# Recognition of a DUF2634 domain-containing protein by a helical minibinder

Target, a DUF2634 domain-containing protein: MIYADFSYYKDTYCGEMAEGDFKRLSRSASAYLDSVTLDRIPSVTDEKIKEKVREACCAVADALLRKEQRDGIAAESNDGVSVTYVTTSETNANERRLYQVVVLYLGNTGLLYRGVE

Starting binder, 72 residues: QQHKGSSGKSSKMIEILLKIIGEIMYRMMRQQLKRNLKYMPSEEDEEEIEEVIEMPMKPMLRRMKKKLLKLQ

A model of the two together, with the target as the first chain:
């Protein structure tokens, strides 16, 4: 399920990504949201929480684009060993950043709760 | 009696409001991320928090500007 369309992204969220990139990245963003919310989003009935999910989808799509631009620059440096080092350390940082982006929108919704621990 | 209705001052007022709203939004987002860390953030964590907030701040402010312009 894709949680935000380009019309919402452009006109309501006010993002700057081109439509082709957004259609591709919103799928990845929605899959990421399903992963970190343990597939709970389809069960949401609260319209305020649904709006936050749309915002989160847009923000994650933007974060994914920034990550691609960083990874593209590292690969274009003609530095395979450097790409390996950057990818290892930067992969951990990118995953933390992506999760923190979701926390900005969904942190108080209960969707990120992972159990009784 | 040139009291210059709402149209004459709107650009500067909107810029001032957006600056104030932006500072409030920044502080709220920073607090949100710190609360979810559950630990006292290190200086590395503070830099990471700053990077995370910076990106969504732009569309949030654009959306708020649209709302403020509608109130004119």
């Amino acid at each position: 399920m894709i949680y935000a369309d380009f019309s919402y992204y452009k006109d309501t969220y006010c993002g700057e990504m081109a439509e082709g990139d957004f259609k591709r990245l919103s799928r990845s963003a929605s899959a990421y949201l399903d992963s970190v919310t343990l597939d709970r989003i389809p069960s949401v009935t609260d319209e305020k929480i649904k709006e936050k999910v749309r915002e989160a989808c847009c923000a994650v799509a933007d974060a994914l684009l920034r990550k691609e631009q960083r990874d593209g620059i590292a690969a274009e440096s003609n530095d395979g060993v450097s790409v390996t080092y950057v990818t290892t350390s930067e992969t951990n940082a990118n995953e933390r950043r992506l999760y923190q982006v979701v926390v900005l929108y969904l942190g108080n919704t209960g969707l990120l709760y992972r159990g009784v621990e | 009696q040139q009291h210059k209705g709402s149209s004459g001052k709107s650009s500067k007022m909107i810029e001032i409001l957006l600056k104030i709203i932006g500072e409030i939004m920044y502080r709220m987002m920073r607090q949100q991320l710190k609360r979810n860390l559950k630990y006292m953030p290190s200086e590395e964590d503070e830099e990471e928090i700053e990077e995370v907030i910076e990106m969504p701040m732009k569309p949030m402010l654009r959306r708020m500007k649209k709302k403020l312009l509608k109130l004119q």

The site on the target centres on the hydrophobic residues V101, V103, L104 and Y105. It also takes in a basic patch, comprising R66, R70, R96 and R97, and a helix end and loop running from D11 to E16. Binder helix 1 lies against target V103 and L104, while helix 2 extends from the basic patch to the loop.

All structures and outcomes here come from computation rather than measurement. Each candidate is made from and compared with the reference, the best design so far.

## 1. R35→L/L37→F/R63→L

Against the target, the R35→L/L37→F/R63→L form is predicted to perform far worse than the starting reference. Leucines cannot reproduce binder R35's hydrogen bond to target N108 or binder R63's salt bridges to target E51 and E55. No reliable complex emerges, however, so the cause remains uncertain.

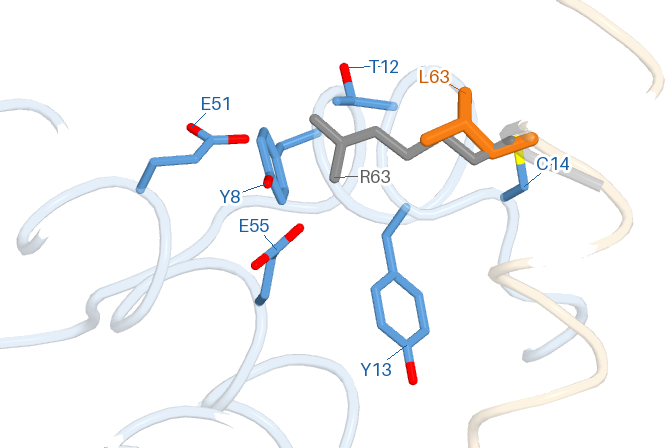
R63→L near target T12, E51 and E55, with the old side chain gray, the new one orange and target residues blue. Only one of the repeated predictions is pictured each time, with dashes for its possible hydrogen bonds; the text follows the consensus of the predictions, so the two can differ.

## 2. Q32→I/P59→S

After Q32→I/P59→S, predicted affinity is about the same, and the reference stays. Binder position 32 gives up a hydrogen bond to the backbone of target V103 and gains contact with L104. Binder S59 still lies against target Y13 and adds a hydrogen bond to its backbone. Gains and losses may cancel.

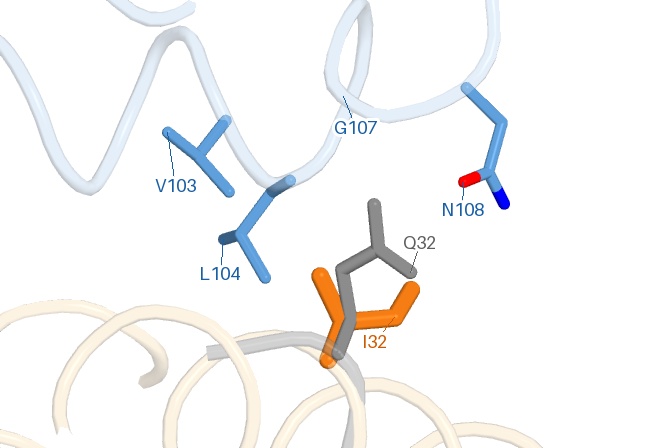
Q32→I beside target V103 and L104.

## 3. P59→V/R63→T

Computed affinity after P59→V/R63→T stands below that of the reference. Valine preserves the contact with target Y13. Threonine hydrogen-bonds to the target backbone at T12 and Y13 but lacks arginine's packing and salt bridges, a loss that apparently goes uncompensated here.

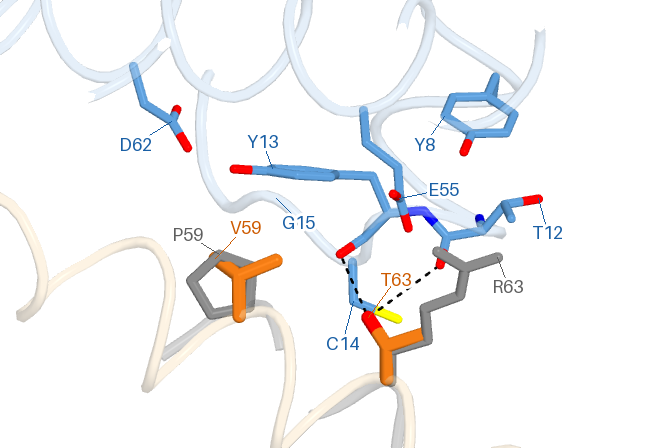
P59→V/R63→T near target T12, Y13 and E55.

## 4. M29→I/E48→D/R63→K

Given M29→I/E48→D/R63→K, the candidate is expected to fall far short of the reference. Beforehand, these binder positions meet target L104, R96 and the E51 and E55 pair, respectively. The substitutions conserve charge but shorten reach, which may matter, though the binder cannot be placed well enough to tell.

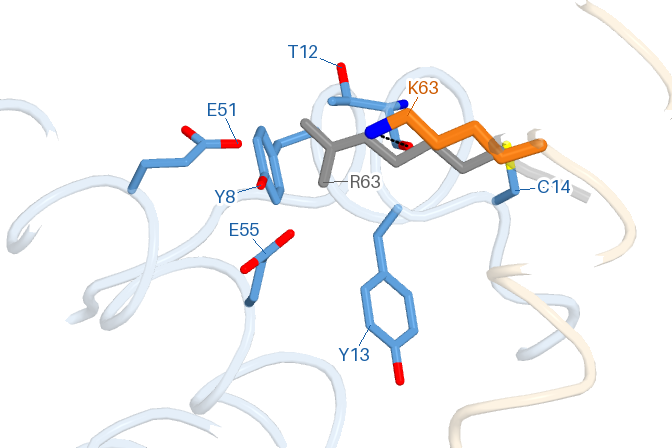
R63→K near target T12, E51 and E55.

## 5. V52→I/R63→K

On this prediction, V52→I/R63→K would make binding weaker. Isoleucine keeps contact with target Q100 and V101 but loses R97. Lysine retains the salt bridge to target E55, without the bridge to E51 or the hydrogen bond to the T12 backbone. Either substitution could account for the decline.

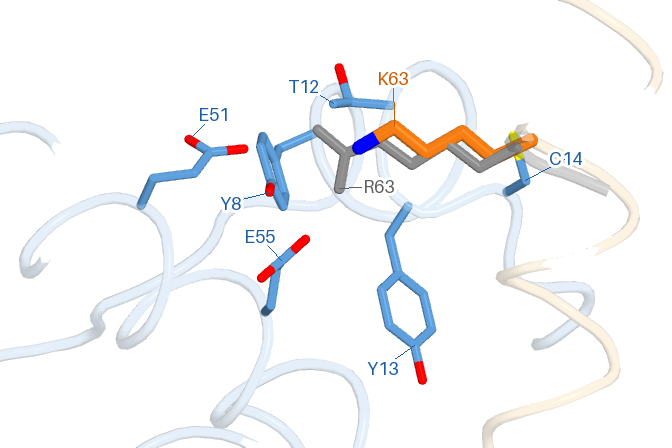
R63→K beside target T12, C14 and E55.

## 6. E48→L/R62→K

The E48→L/R62→K form is predicted to perform on a par with the reference, which is retained. The salt bridges from these positions to target R96 and E16 disappear, but binder D45 now pairs with the former and binder K58 with the latter. Leucine also rests against target R96, R97 and Q100. Charges one helical turn away seem able to stand in for lost ones.

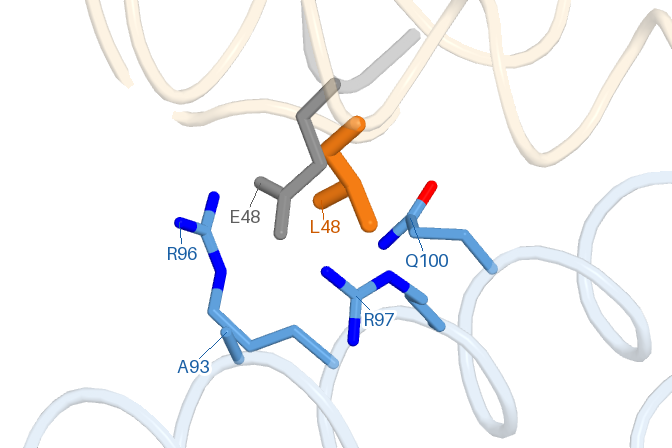
E48→L among target A93, R96, R97 and Q100.

## 7. R30→K/N36→D/M64→I

After R30→K/N36→D/M64→I, modelled affinity is much lower. Binder positions 30 and 64 make no lasting target contact in either form. Binder D36 lies against target V103 and G107, where a carboxylate may shed water without finding a countercharge. Elsewhere, the binder loses its salt bridge to target E51 and its hydrogen bond to the D11 backbone.

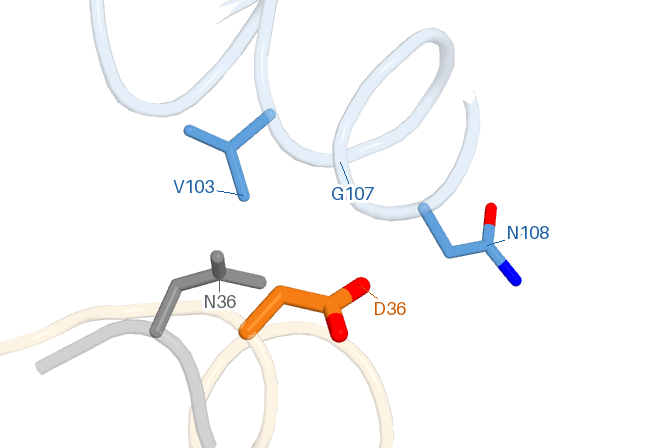
N36→D beside target V103, G107 and N108.

## 8. M55→S/R63→Y

Predicted affinity after M55→S/R63→Y stands below that of the reference. Methionine spans target D62, A63 and R66, whereas the small serine only grazes R66. Tyrosine touches target T12 and C14 but makes none of arginine's polar interactions. Both losses plausibly contribute.

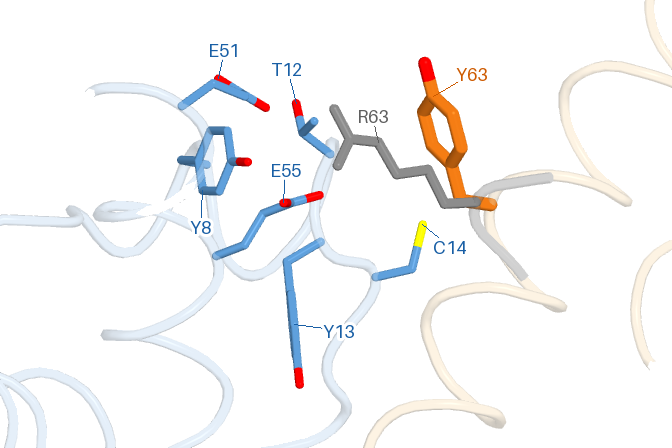
R63→Y near target T12, C14 and E55.

## 9. I49→K/M55→I/R63→G

Given I49→K/M55→I/R63→G, the candidate is expected to bind far less well than the reference. Lysine adds charge at a position that only brushes target Q100, isoleucine changes the shape facing target A63 and R66, and glycine removes a well-connected side chain while tending to loosen helices. Without a dependable structure, these effects cannot be separated.

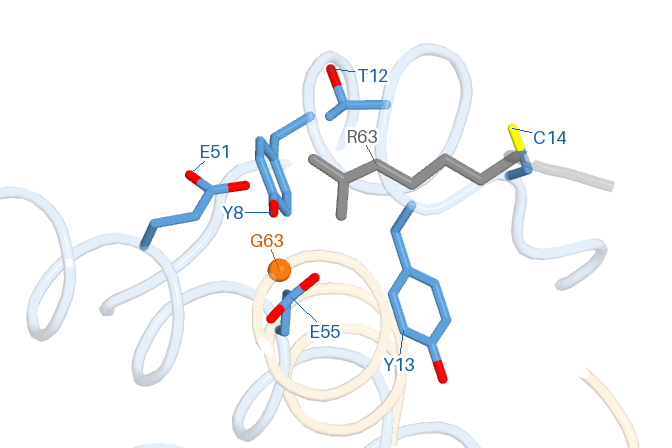
R63→G, laid onto the reference's pose, near target T12, E51 and E55.

## 10. P56→Y/R62→S

On this prediction, P56→Y/R62→S would make binding much weaker. Tyrosine may be too bulky where proline meets target Y105, and serine cannot replace arginine's salt bridge to target E16. Both explanations are tentative, since the candidate's placement is unresolved.

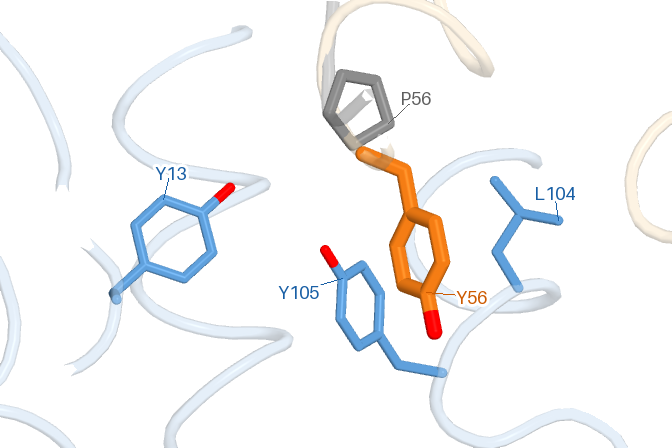
P56→Y near target Y13, L104 and Y105.

## 11. L33→F/R62→Q/R63→I

Against the target, the L33→F/R62→Q/R63→I form is predicted to perform far worse than the reference. An aromatic ring replaces a leucine seated among target Q100, V103 and L104, and two salt-bridging arginines go at once. The model yields no trustworthy arrangement to show which matters most.

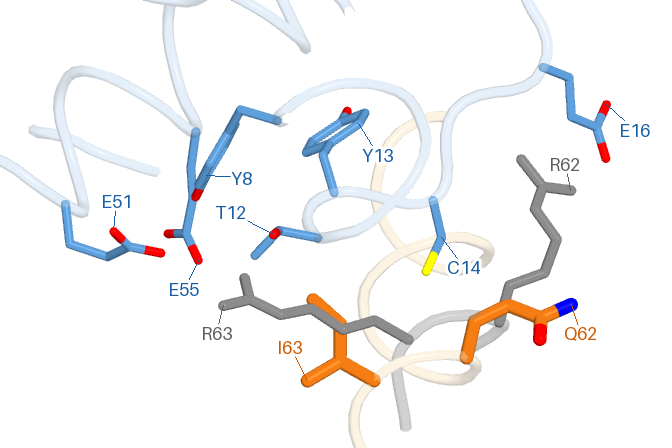
R62→Q/R63→I near target C14, E16, E51 and E55.

## 12. M55→I/P56→V

After M55→I/P56→V, predicted affinity is higher, and this candidate becomes the reference. Isoleucine preserves methionine's contacts with target D62, A63 and R66. Valine reaches target L104 as well as Y105, and restores the backbone NH that proline lacks. Binder R63 shifts from target T12 to Y13 and loses its bridge to target E51.

A more regular helix with broader hydrophobic contact is a plausible explanation, although neither substitution is tested alone. Touching target L104 seems insufficient in itself, since binder P56 does so in candidates 2 and 3 without an overall gain.

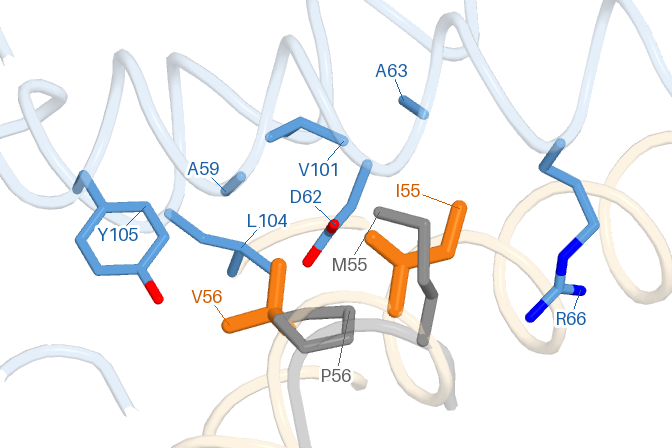
M55→I/P56→V against target D62, A63, R66, L104 and Y105.

## 13. L33→M/R62→I

Computed affinity after L33→M/R62→I stands below that of the new reference. Binder positions 32 and 33 both lose target V103, and binder M29 loses target L104. Isoleucine touches target C14 but supplies neither the hydrogen bond to its backbone nor the salt bridge to E16. Both helices appear to loosen their hold.

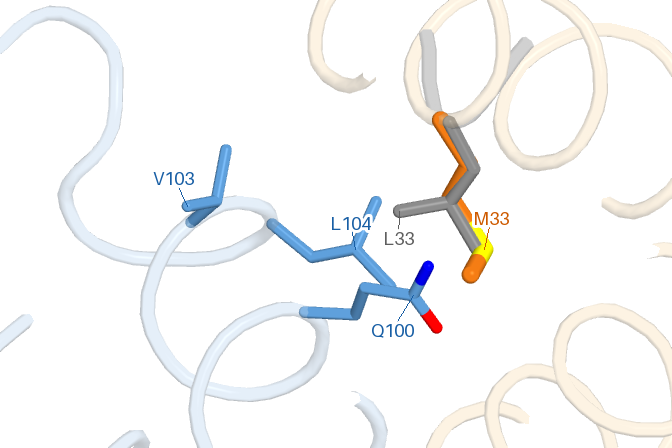
L33→M beside target Q100, V103 and L104.

## 14. Q1→N/Q32→T/R63→Q

Given Q1→N/Q32→T/R63→Q, the candidate is expected to surpass the reference, and all three substitutions are carried forward. Binder position 1 has no persistent target contact. Threonine keeps target L104 but releases V103. Glutamine retains the hydrogen bond to the target Y13 backbone and the packing against Y13 and C14, while giving up the salt bridge to E55.

The contacts do not explain the gain. They do suggest that, in this setting, binder position 63 can do without charge if packing and backbone hydrogen bonding survive.

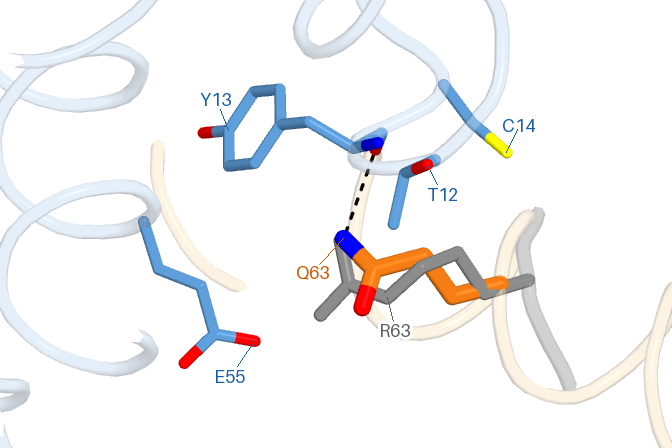
R63→Q beside target Y13, C14 and E55.

## 15. I49→Q/K58→S/P59→A

On this prediction, I49→Q/K58→S/P59→A would make binding much weaker. Binder position 49 still only skims target Q100, alanine keeps target Y13, and serine removes a positive charge near target R66, so the local changes look harmless. The cost may be indirect, as binder T32 and M60 lose their respective contacts with target L104 and Y105.

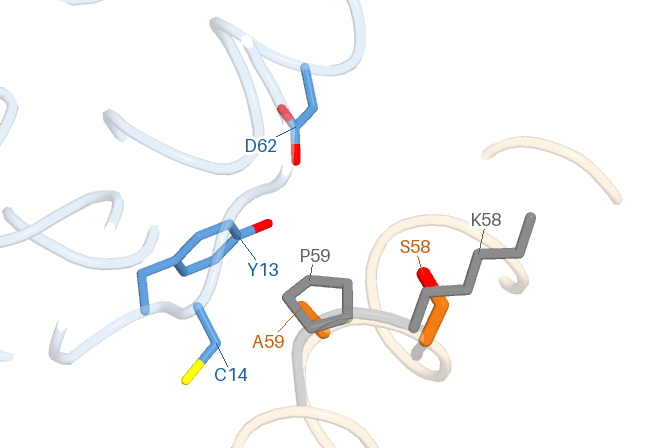
K58→S/P59→A near target Y13, C14 and D62.

## 16. L33→F/I49→F/R62→P

The L33→F/I49→F/R62→P form is predicted to perform far worse than the reference. Binder F33 loses target L104, and binder F49 remains peripheral. Proline forfeits the hydrogen bond to target C14 and the salt bridge to E16, and may distort helix 2. A new bridge from binder K58 to target E16 apparently cannot offset all this.

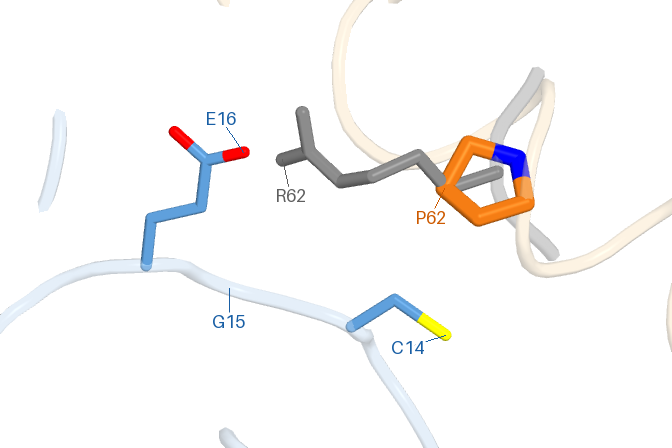
R62→P beside target C14, G15 and E16.

## 17. L33→F/E51→R/V52→I

After L33→F/E51→R/V52→I, modelled affinity is much lower. Binder positions 33 and 52 keep their partners. Binder E51 forms salt bridges with target R70 and R97, whereas the arginine replacing it finds no stable contact. Repulsion from the basic patch is a likely contributor, though the other two substitutions also occur only in candidates predicted to be weaker.

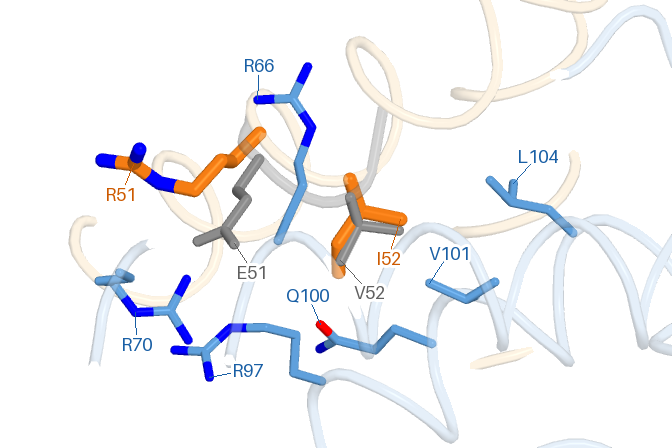
E51→R/V52→I near target R66, R70, R97 and V101.

## The resulting design

Candidate 14 is the best overall. It carries Q1→N/Q32→T/M55→I/P56→V/R63→Q, has a confidently modelled interface, and is predicted to bind far better than the starting design.

Final binder: NQHKGSSGKSSKMIEILLKIIGEIMYRMMRQTLKRNLKYMPSEEDEEEIEEVIEIVMKPMLRQMKKKLLKLQ

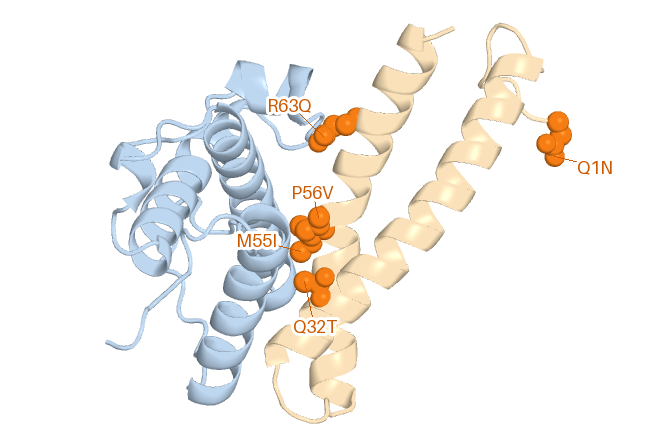
The whole final complex, with the target pale blue, the binder pale orange and side chains that differ from the start as orange spheres.

## What the target asks of a binder

The predictions favor a core of aliphatic side chains. Binder M29, L33, V52, V56 and M60 cover target V101, L104 and Y105, supported by a small T32 and a neutral N36, while binder I55 meets target A63 and R66. The binder's isoleucine and valine at 55 and 56 are preferred, as a pair, to methionine and proline.

Around this core, they favor polar complementarity. Binder E48, E51 and E54 pair with the target's arginines, although E48 appears replaceable when a neighbouring acid takes over. At the other end, binder P59 rests on target Y13, and the long polar side chains of binder R62, Q63 and K66 hydrogen-bond to the target backbone, with R62 also supplying a positive partner for target E16.

The predictions disfavor aromatic rings at binder positions 33 and 56, an acid at 36, a base at 51, serine at 55, uncharged residues at 62, and side chains at 63 that give up either packing or the backbone hydrogen bond. Each of these cautions is inferred from substitutions made in combination.